# Side-chain swaps in a minibinder against Peptidase E

The target is Peptidase E from Flavobacterium branchiophilum.

Target sequence: MNKKKILIIITASLLLCFNMHKFYVSMYQINFVPQKKQVQITCRLFIDDLNEVLYKKHHIKTLIGDTSETKEASVLLKNYLFENIKITINGTPKNMVFHLKEIEDDVLICYLKIVDIQTIKKIEIENKSFLELHPDQQNIIQTQINNQKKTLLFTNTYFKEVIKY

Starting binder sequence: MREFTEEELEEVKEAGMEAAEEAAADGDDIEILQRVIEAAERELARLAGDDDDDDDDYYVMARFYRSGDTLTGRVYIFRNREFN

Here is the predicted structure of the unmutated complex.
């Protein structure tokens, strides 16, 4: 077997290892902080999934998490989150503000907030993040609002929910 | 508010990984993730002791890969960042 055939066999074997079933997960916390009149949203996203979905949408290798991270990465990230996460409070759609981001291990942590919230009688949460990337994506959303904790599981077929208080 | 040591956080991750191994043969993806998160959160509560507020500052996340009955992956423990 020549060196090119050996390399092809090694490469094909590595690709077979990548056919393992991957759990596609991202995690979100939505907390109402009445003392600050804010709803605070924390998004925990695997960096490889984020770079992949941004490449699928824009054909740009954003390289988030790398020293070669592109200048476009921050704008594409913010637009992606604002397009795919929609929060409606007391019947009014709310604008989110991107506060900051940090990286821990292979996870990007994004902190978003909604300001000027006095009370919450109902909240509608729509989250379509990564659903276009993989059909078995699971978005786990943990809410803490008015001393009530709730865990929601969003999927390709169920990505919006209303909670009343 | 108590910070957990690196050794304590490793115990939490190990509890989560043990739950994953127990669930791998008969759990679906959702059940495996739920059991891992529950096991890690129980260990956080045990390490926090009498101070119920300490474990609220930590959040559990996990990522796994499955091939047949084989499950590999990681448990992540994050400390919540306060917003200003």
């Amino acid at each position: 077997m020549n060196k090119k055939k050996i390399l092809i066999i090694i490469t094909a074997s590595l690709l077979l290892c990548f056919n393992m079933h991957k759990f596609y997960v991202s995690m979100y916390q939505i907390n109402f902080v009445p003392q600050k009149k804010q709803v605070q949203i924390t998004c925990r996203l695997f960096i490889d999934d984020l770079n992949e979905v941004l490449y699928k949408k824009h054909h740009i290798k954003t390289l988030i998490g790398d020293t070669s991270e592109t200048k476009e990465a921050s704008v594409l990230l913010k637009n992606y989150l604002f397009e795919n996460i929609k929060i409606t409070i007391n019947g009014t759609p709310k604008n989110m503000v991107f506060h900051l981001k940090e990286i821990e291990d292979d996870v990007l942590i994004c902190y978003l907030k909604i300001v000027d919230i006095q009370t919450i009688k109902k909240i509608e949460i729509e989250n379509k993040s990564f659903l276009e990337l993989h059909p078995d994506q699971q978005n786990i959303i943990q809410t803490q609002i008015n001393n009530q904790k709730k865990t929601l599981l969003f999927t390709n077929t169920y990505f919006k929910e209303v909670i009343k208080y | 508010m108590r910070e957990f040591t690196e050794e304590e956080l490793e115990e939490v991750k190990e509890a989560g990984m043990e739950a994953a191994e127990e669930a791998a043969a008969d759990g679906d993806d959702i059940e495996i993730l739920q059991r891992v998160i529950e096991a890690a959160e129980r260990e956080l509560a045990r390490l926090a002791g009498d101070d119920d507020d300490d474990d609220d500052d930590y959040y559990v996340m996990a990522r796994f890969y499955r091939s047949g009955d084989t499950l590999t992956g990681r448990v992540y423990i994050f400390r919540n960042r306060e917003f200003n």

All structures and changes in binding described here are computed predictions, not measurements.

## The second helix and the strands

Imagine a binder that differs from the baseline (the best design so far, here the starting one) only by the swap Ile32 to Tyr. How would its affinity compare? It is predicted to be lower. Either side chain, on the binder's second helix, rests against target Phe23. Despite small gains elsewhere, binder Asp29 loses its hydrogen bond to target His21 and binder Leu33 leaves Phe23, suggesting that the bulkier ring unsettles its neighbours.

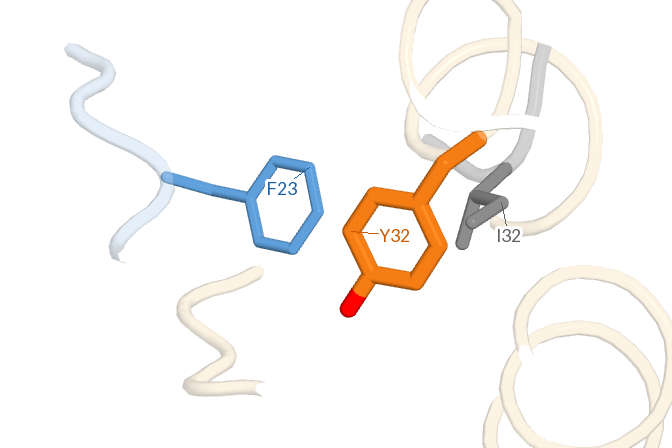
Ile32 to Tyr beside target Phe23, with the old side chain in gray, the new one in orange and target residues in blue. The close-ups each come from a single predicted structure, whose polar contacts are dashed; the description keeps to bonds found in a majority of the models.

Is complex formation favoured or disfavoured by swapping Tyr76 to Arg, on the binder's second strand? It is predicted to be strongly disfavoured. Tyrosine lies against target Phe46, Asp105, Asp106 and Val107 and hydrogen-bonds to Asp106. The arginine variant cannot be placed reliably, so a positive charge near these aspartates appears no substitute for the ring and its hydroxyl.

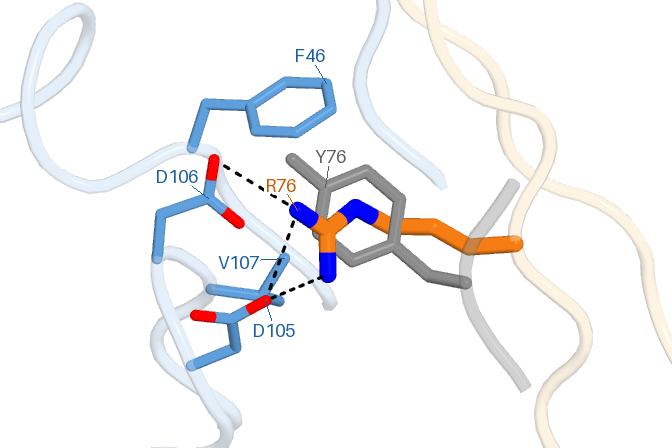
Tyr76 to Arg, with target Phe46, Asp105, Asp106 and Val107.

Relative to the baseline, does Arg63 to Asn, on the first strand, make a tighter or a looser binder? Looser, by prediction. Asparagine still touches target Phe46 but gives up the salt bridges to target Asp48 and Asp49. Those charge pairs probably outweigh any repulsion between the arginine and target Lys22.

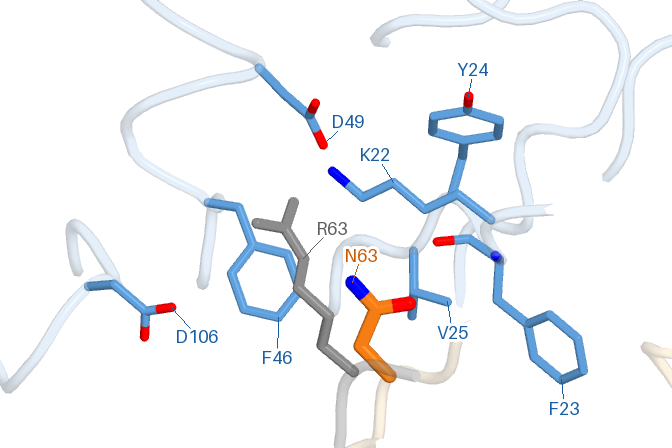
Arg63 to Asn, with target residues including Lys22, Phe46 and Asp49.

Does Arg74 to His, on the second strand, leave binding intact? Yes, predicted binding is essentially untouched. Arginine forms a salt bridge with target Asp105, whereas histidine finds no lasting partner. This charge pair seems dispensable, and the baseline keeps its arginine.

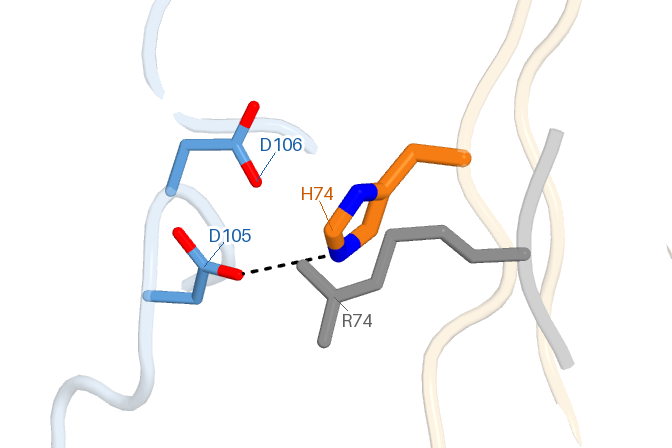
Arg74 to His, with target Asp105 and Asp106.

## The tail and the strand faces

After Asn84 to Leu, at the binder's C-terminus, is the target bound more or less avidly? Apparently neither, as modelled binding looks unchanged. The backbone hydrogen bond to target Lys113 disappears, and leucine only grazes target Lys36 and His99. Chain ends are often mobile, which may explain the tolerance. The swap is not kept.

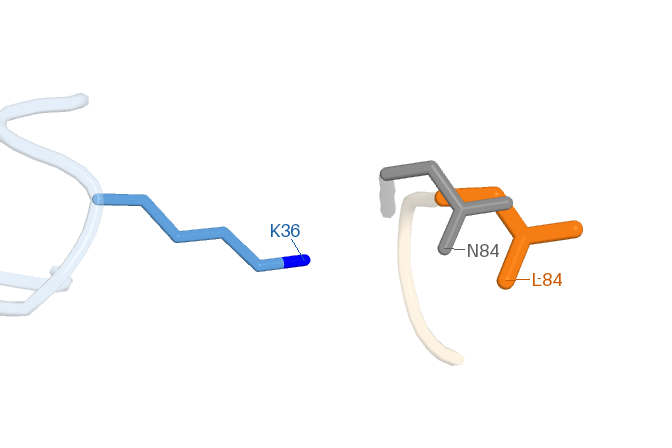
Asn84 to Leu, with target Lys36.

Suppose the baseline's only change is Tyr76 to Trp. What happens to affinity? It is predicted to fall sharply. Tryptophan still meets target Phe46 but loses Asp105, Val107 and all contact with Asp106, including the hydrogen bond. Taken with the arginine trial, this suggests that the site needs tyrosine's particular shape and hydroxyl, beyond simply an aromatic ring.

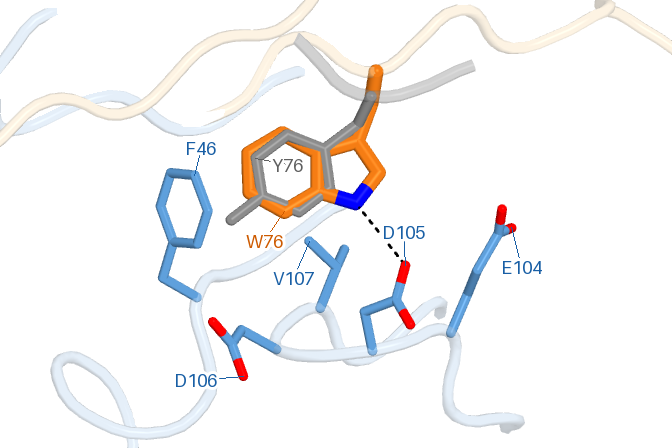
Tyr76 to Trp, with target Phe46 and Glu104 through Val107.

Does Phe78 to Ala, further along the second strand, favour or disfavour the complex? The prediction is that it disfavours it. Phenylalanine covers target Arg44, Glu104, Val107 and Ile109, while alanine reaches only Arg44. A methyl group probably leaves the nonpolar surface of Val107 and Ile109 uncovered.

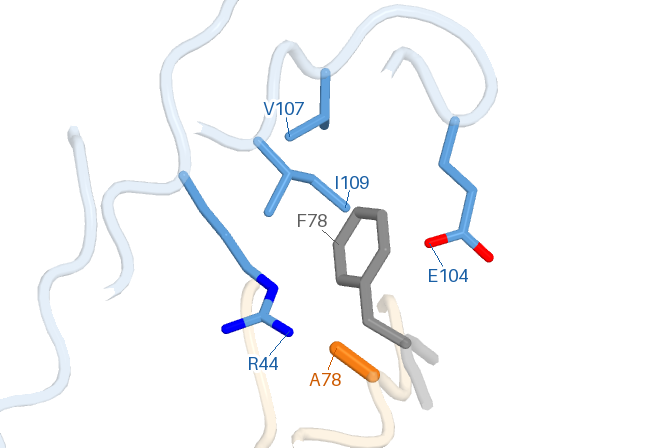
Phe78 to Ala, with target Arg44, Glu104, Val107 and Ile109.

Is the Met61 to Leu variant, altered on the first strand, a tighter or a looser binder? It is predicted to be tighter, and it becomes the baseline. Methionine touches target Met27, Arg44, Phe46 and Val107, whereas leucine settles against Val25 and Phe46. On the binder's helix, Leu33 moves from target Phe23 to Gln138, Ile37 reaches target Ile140, and Glu41 hydrogen-bonds to target Gln142. The branched, less flexible leucine may fit this hydrophobic patch more snugly.

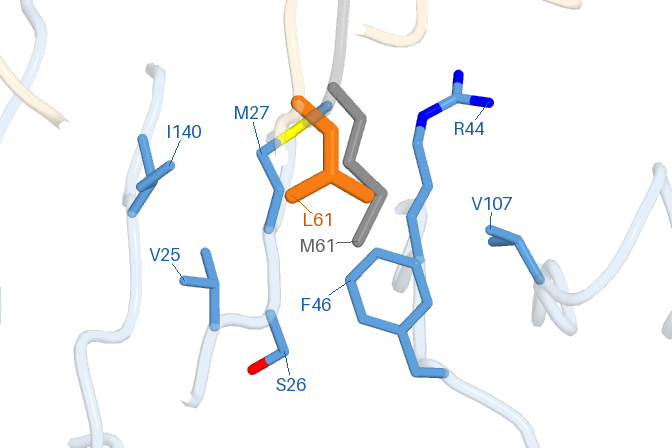
Met61 to Leu, with target residues including Val25, Met27, Arg44, Phe46 and Val107.

Does binding survive Phe83 to His, in the tail, unharmed? No, the swap is predicted to impair it. Phenylalanine nestles among target Gln40, His99, Tyr111, Leu112 and Lys113. Histidine keeps Gln40 and Tyr111, adds a hydrogen bond to target Thr42, and shifts its backbone hydrogen bond from Gln40 to target Lys36. The polar ring apparently cannot repay the nonpolar packing it gives up.

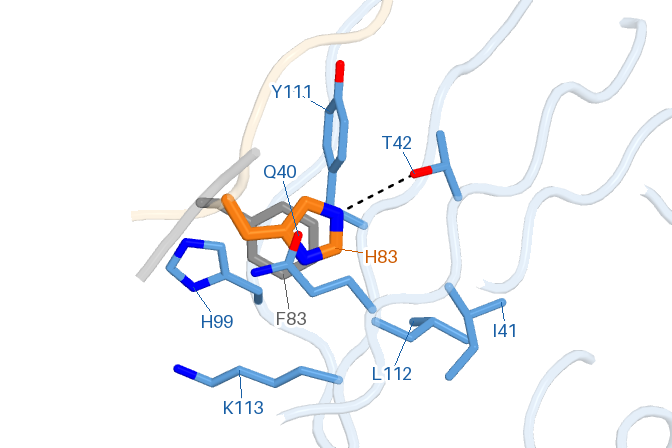
Phe83 to His, with target residues including Gln40, Thr42, His99 and Tyr111.

With Tyr65 to Thr on the first strand, does the binder hold on more or less avidly? Neither, it seems from the prediction. Threonine keeps tyrosine's contact with target Met20 and drops the one with target Lys22. A large ring looks unnecessary here, though the baseline retains it.

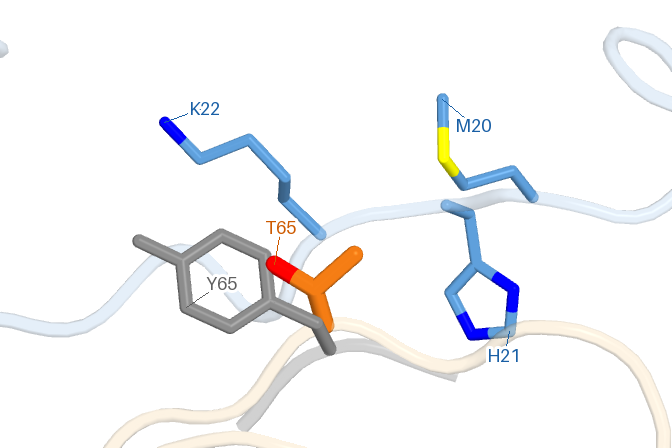
Tyr65 to Thr, with target Met20, His21 and Lys22.

Picture the baseline with just Arg74 to Val. How would its affinity compare? It is predicted to be far lower. The salt bridge to target Asp105 goes, and valine makes no stable contact in its place. Yet histidine lost the same bridge harmlessly on the earlier baseline, so the contacts do not explain this drop. The position may need a polar side chain or dislike branching close to the backbone.

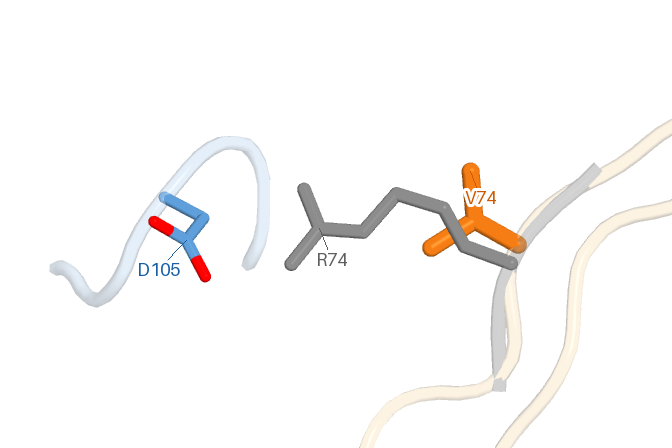
Arg74 to Val, with target Asp105.

Is the complex favoured or disfavoured by Phe83 to Leu? Neither, as its formation is predicted to be unaffected. Leucine preserves the backbone hydrogen bond to target Gln40 and the packing against Gln40, His99, Tyr111 and Lys113, missing only Leu112. Set beside histidine, this suggests that hydrophobic bulk matters more than aromaticity. Phenylalanine stays in the baseline.

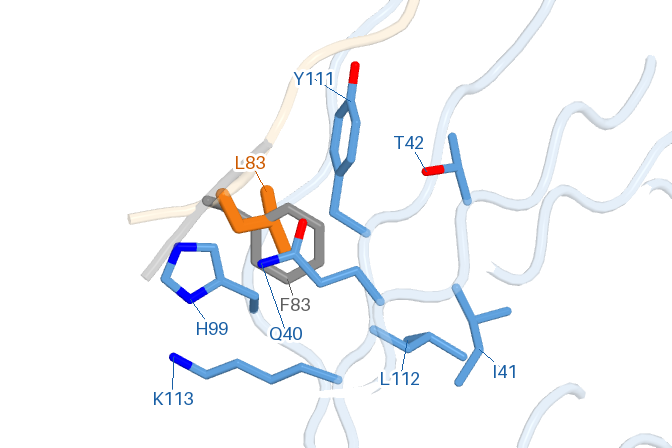
Phe83 to Leu, with target residues including Gln40, His99, Tyr111, Leu112 and Lys113.

## The first strand and the neighbouring helix

Does Leu61 to Asp make a tighter or a looser binder than the baseline? Much looser, the prediction says. Leucine sits against target Val25 and Phe46, but with aspartate no dependable bound arrangement emerges. Burying a carboxylate among nonpolar groups is costly, which probably explains why this site takes methionine or leucine but not aspartate.

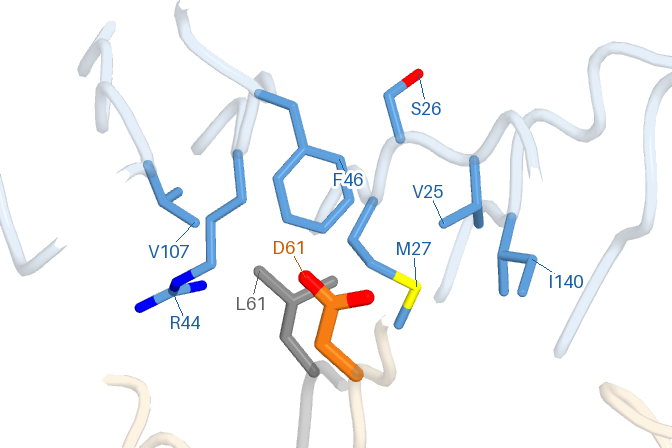
Leu61 to Asp, with target residues including Val25, Met27 and Phe46.

Is binding left intact by Ser67 to Val, on the first strand? Yes, it is computed to be much the same. Both side chains touch target Met20, and the extra nonpolar bulk brings no new partner. The position seems permissive, and the swap is not carried forward.

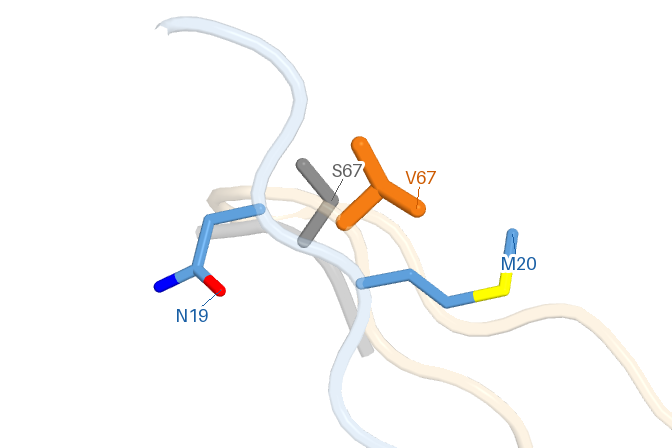
Ser67 to Val, with target Asn19 and Met20.

After Arg66 to Gln, one position earlier, does the binder bind more or less avidly? Far less avidly, judging by the prediction. Both residues make the same backbone hydrogen bond to target His21, so local contacts offer no explanation. On the binder's helix, Ile30, Ile37 and Glu41 lose target Gln138, Ile140 and Gln142 respectively. That hints at an indirect effect, although Tyr65 to Thr shed similar contacts without a predicted penalty.

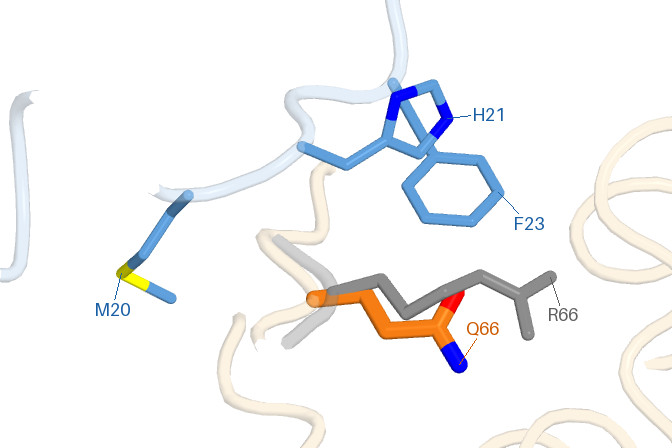
Arg66 to Gln, with target Met20, His21 and Phe23.

Consider a version differing only by Asp29 to Trp, on the second helix. Where would its affinity stand? Below the baseline's, by prediction. Aspartate hydrogen-bonds to target His21 and touches Phe23, though it lies near the like-charged target Asp136. Tryptophan spreads over His21, Lys22 and Phe23 but forfeits the hydrogen bond, while binder Ile32 loses Phe23 and binder Leu33 trades target Val25 and Gln138 for Phe23. The new packing seems not to compensate for the disturbance.

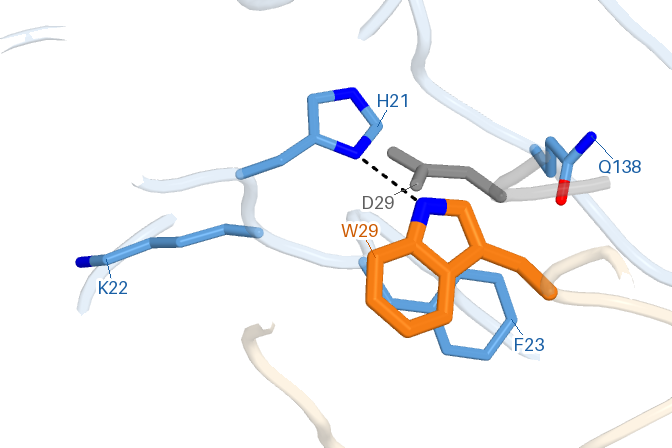
Asp29 to Trp, with target His21, Lys22, Phe23 and Gln138.

Is complex formation favoured or disfavoured by Tyr59 to Thr, on the first strand? It is predicted to be favoured, and the swap joins Leu61 in the baseline. Tyrosine leans on target Met27, Gln29 and Gln142. Threonine instead hydrogen-bonds to Gln29 and packs against both it and target Arg44, while binder Asn80 switches its hydrogen bond from Gln29 to Arg44. A small, strand-friendly side chain with a hydroxyl plausibly suits this polar spot.

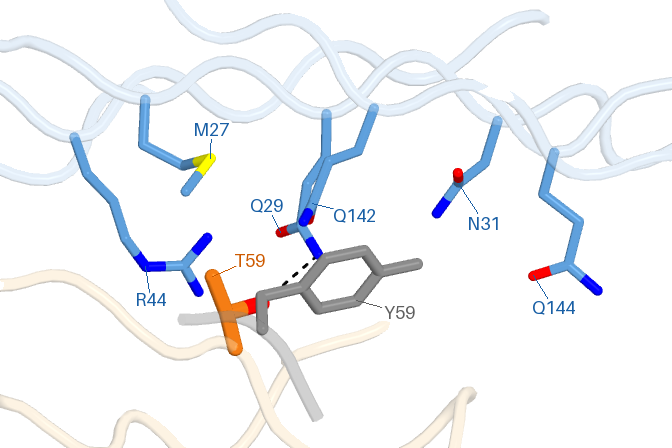
Tyr59 to Thr, with target residues including Met27, Gln29, Arg44 and Gln142.

Relative to this baseline, is the Phe64 to Trp variant, also altered on the first strand, tighter or looser? It is expected to be looser. Either residue pairs its backbone with target Phe23 and packs against that ring. Binder Leu33 and Arg66 gain contact with Phe23, but binder Asp29 loses its hydrogen bond to target His21 and binder Ile30 leaves target Gln138. The larger ring may nudge the helix out of place.

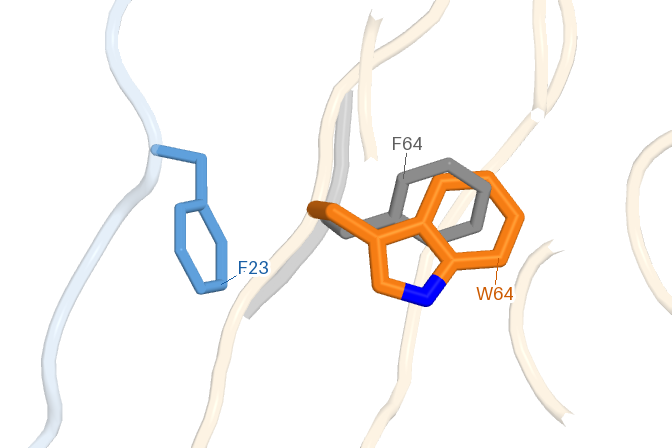
Phe64 to Trp, with target Phe23.

## What this target wants from a binder

The best design overall carries Met61 to Leu and Tyr59 to Thr, and is predicted to bind far better than the starting one.

Final binder sequence: MREFTEEELEEVKEAGMEAAEEAAADGDDIEILQRVIEAAERELARLAGDDDDDDDDYTVLARFYRSGDTLTGRVYIFRNREFN

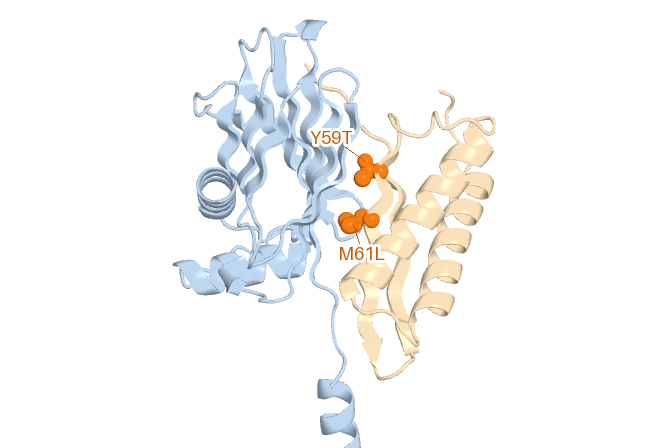
The whole final complex, with the target in pale blue, the binder in pale orange and the side chains that differ from the start as orange spheres.

The predictions favour a hydrophobic centre on the binder's strands: Leu61 against target Val25, Met27 and Phe46, Phe78 over target Val107 and Ile109, and Tyr76 covering Phe46 while hydrogen-bonding to target Asp106. Around it, they favour a small polar Thr59 facing target Gln29, a positive Arg63 for target Asp48 and Asp49, and phenylalanine or leucine at binder position 83, beside target Tyr111.

Binder Phe64 and Arg66 pair their backbones with target Phe23 and His21, and both are best retained, though the reason for arginine is unclear. Binder position 74 accepts arginine or histidine, and positions 65, 67 and 84 tolerate the swaps tried.

The predictions argue against larger rings at binder positions 29, 32 and 64, which surround target Phe23. They also disfavour a negative charge at 61, asparagine at 63, valine at 74, arginine or tryptophan at 76, a tiny side chain at 78 and a polar ring at 83.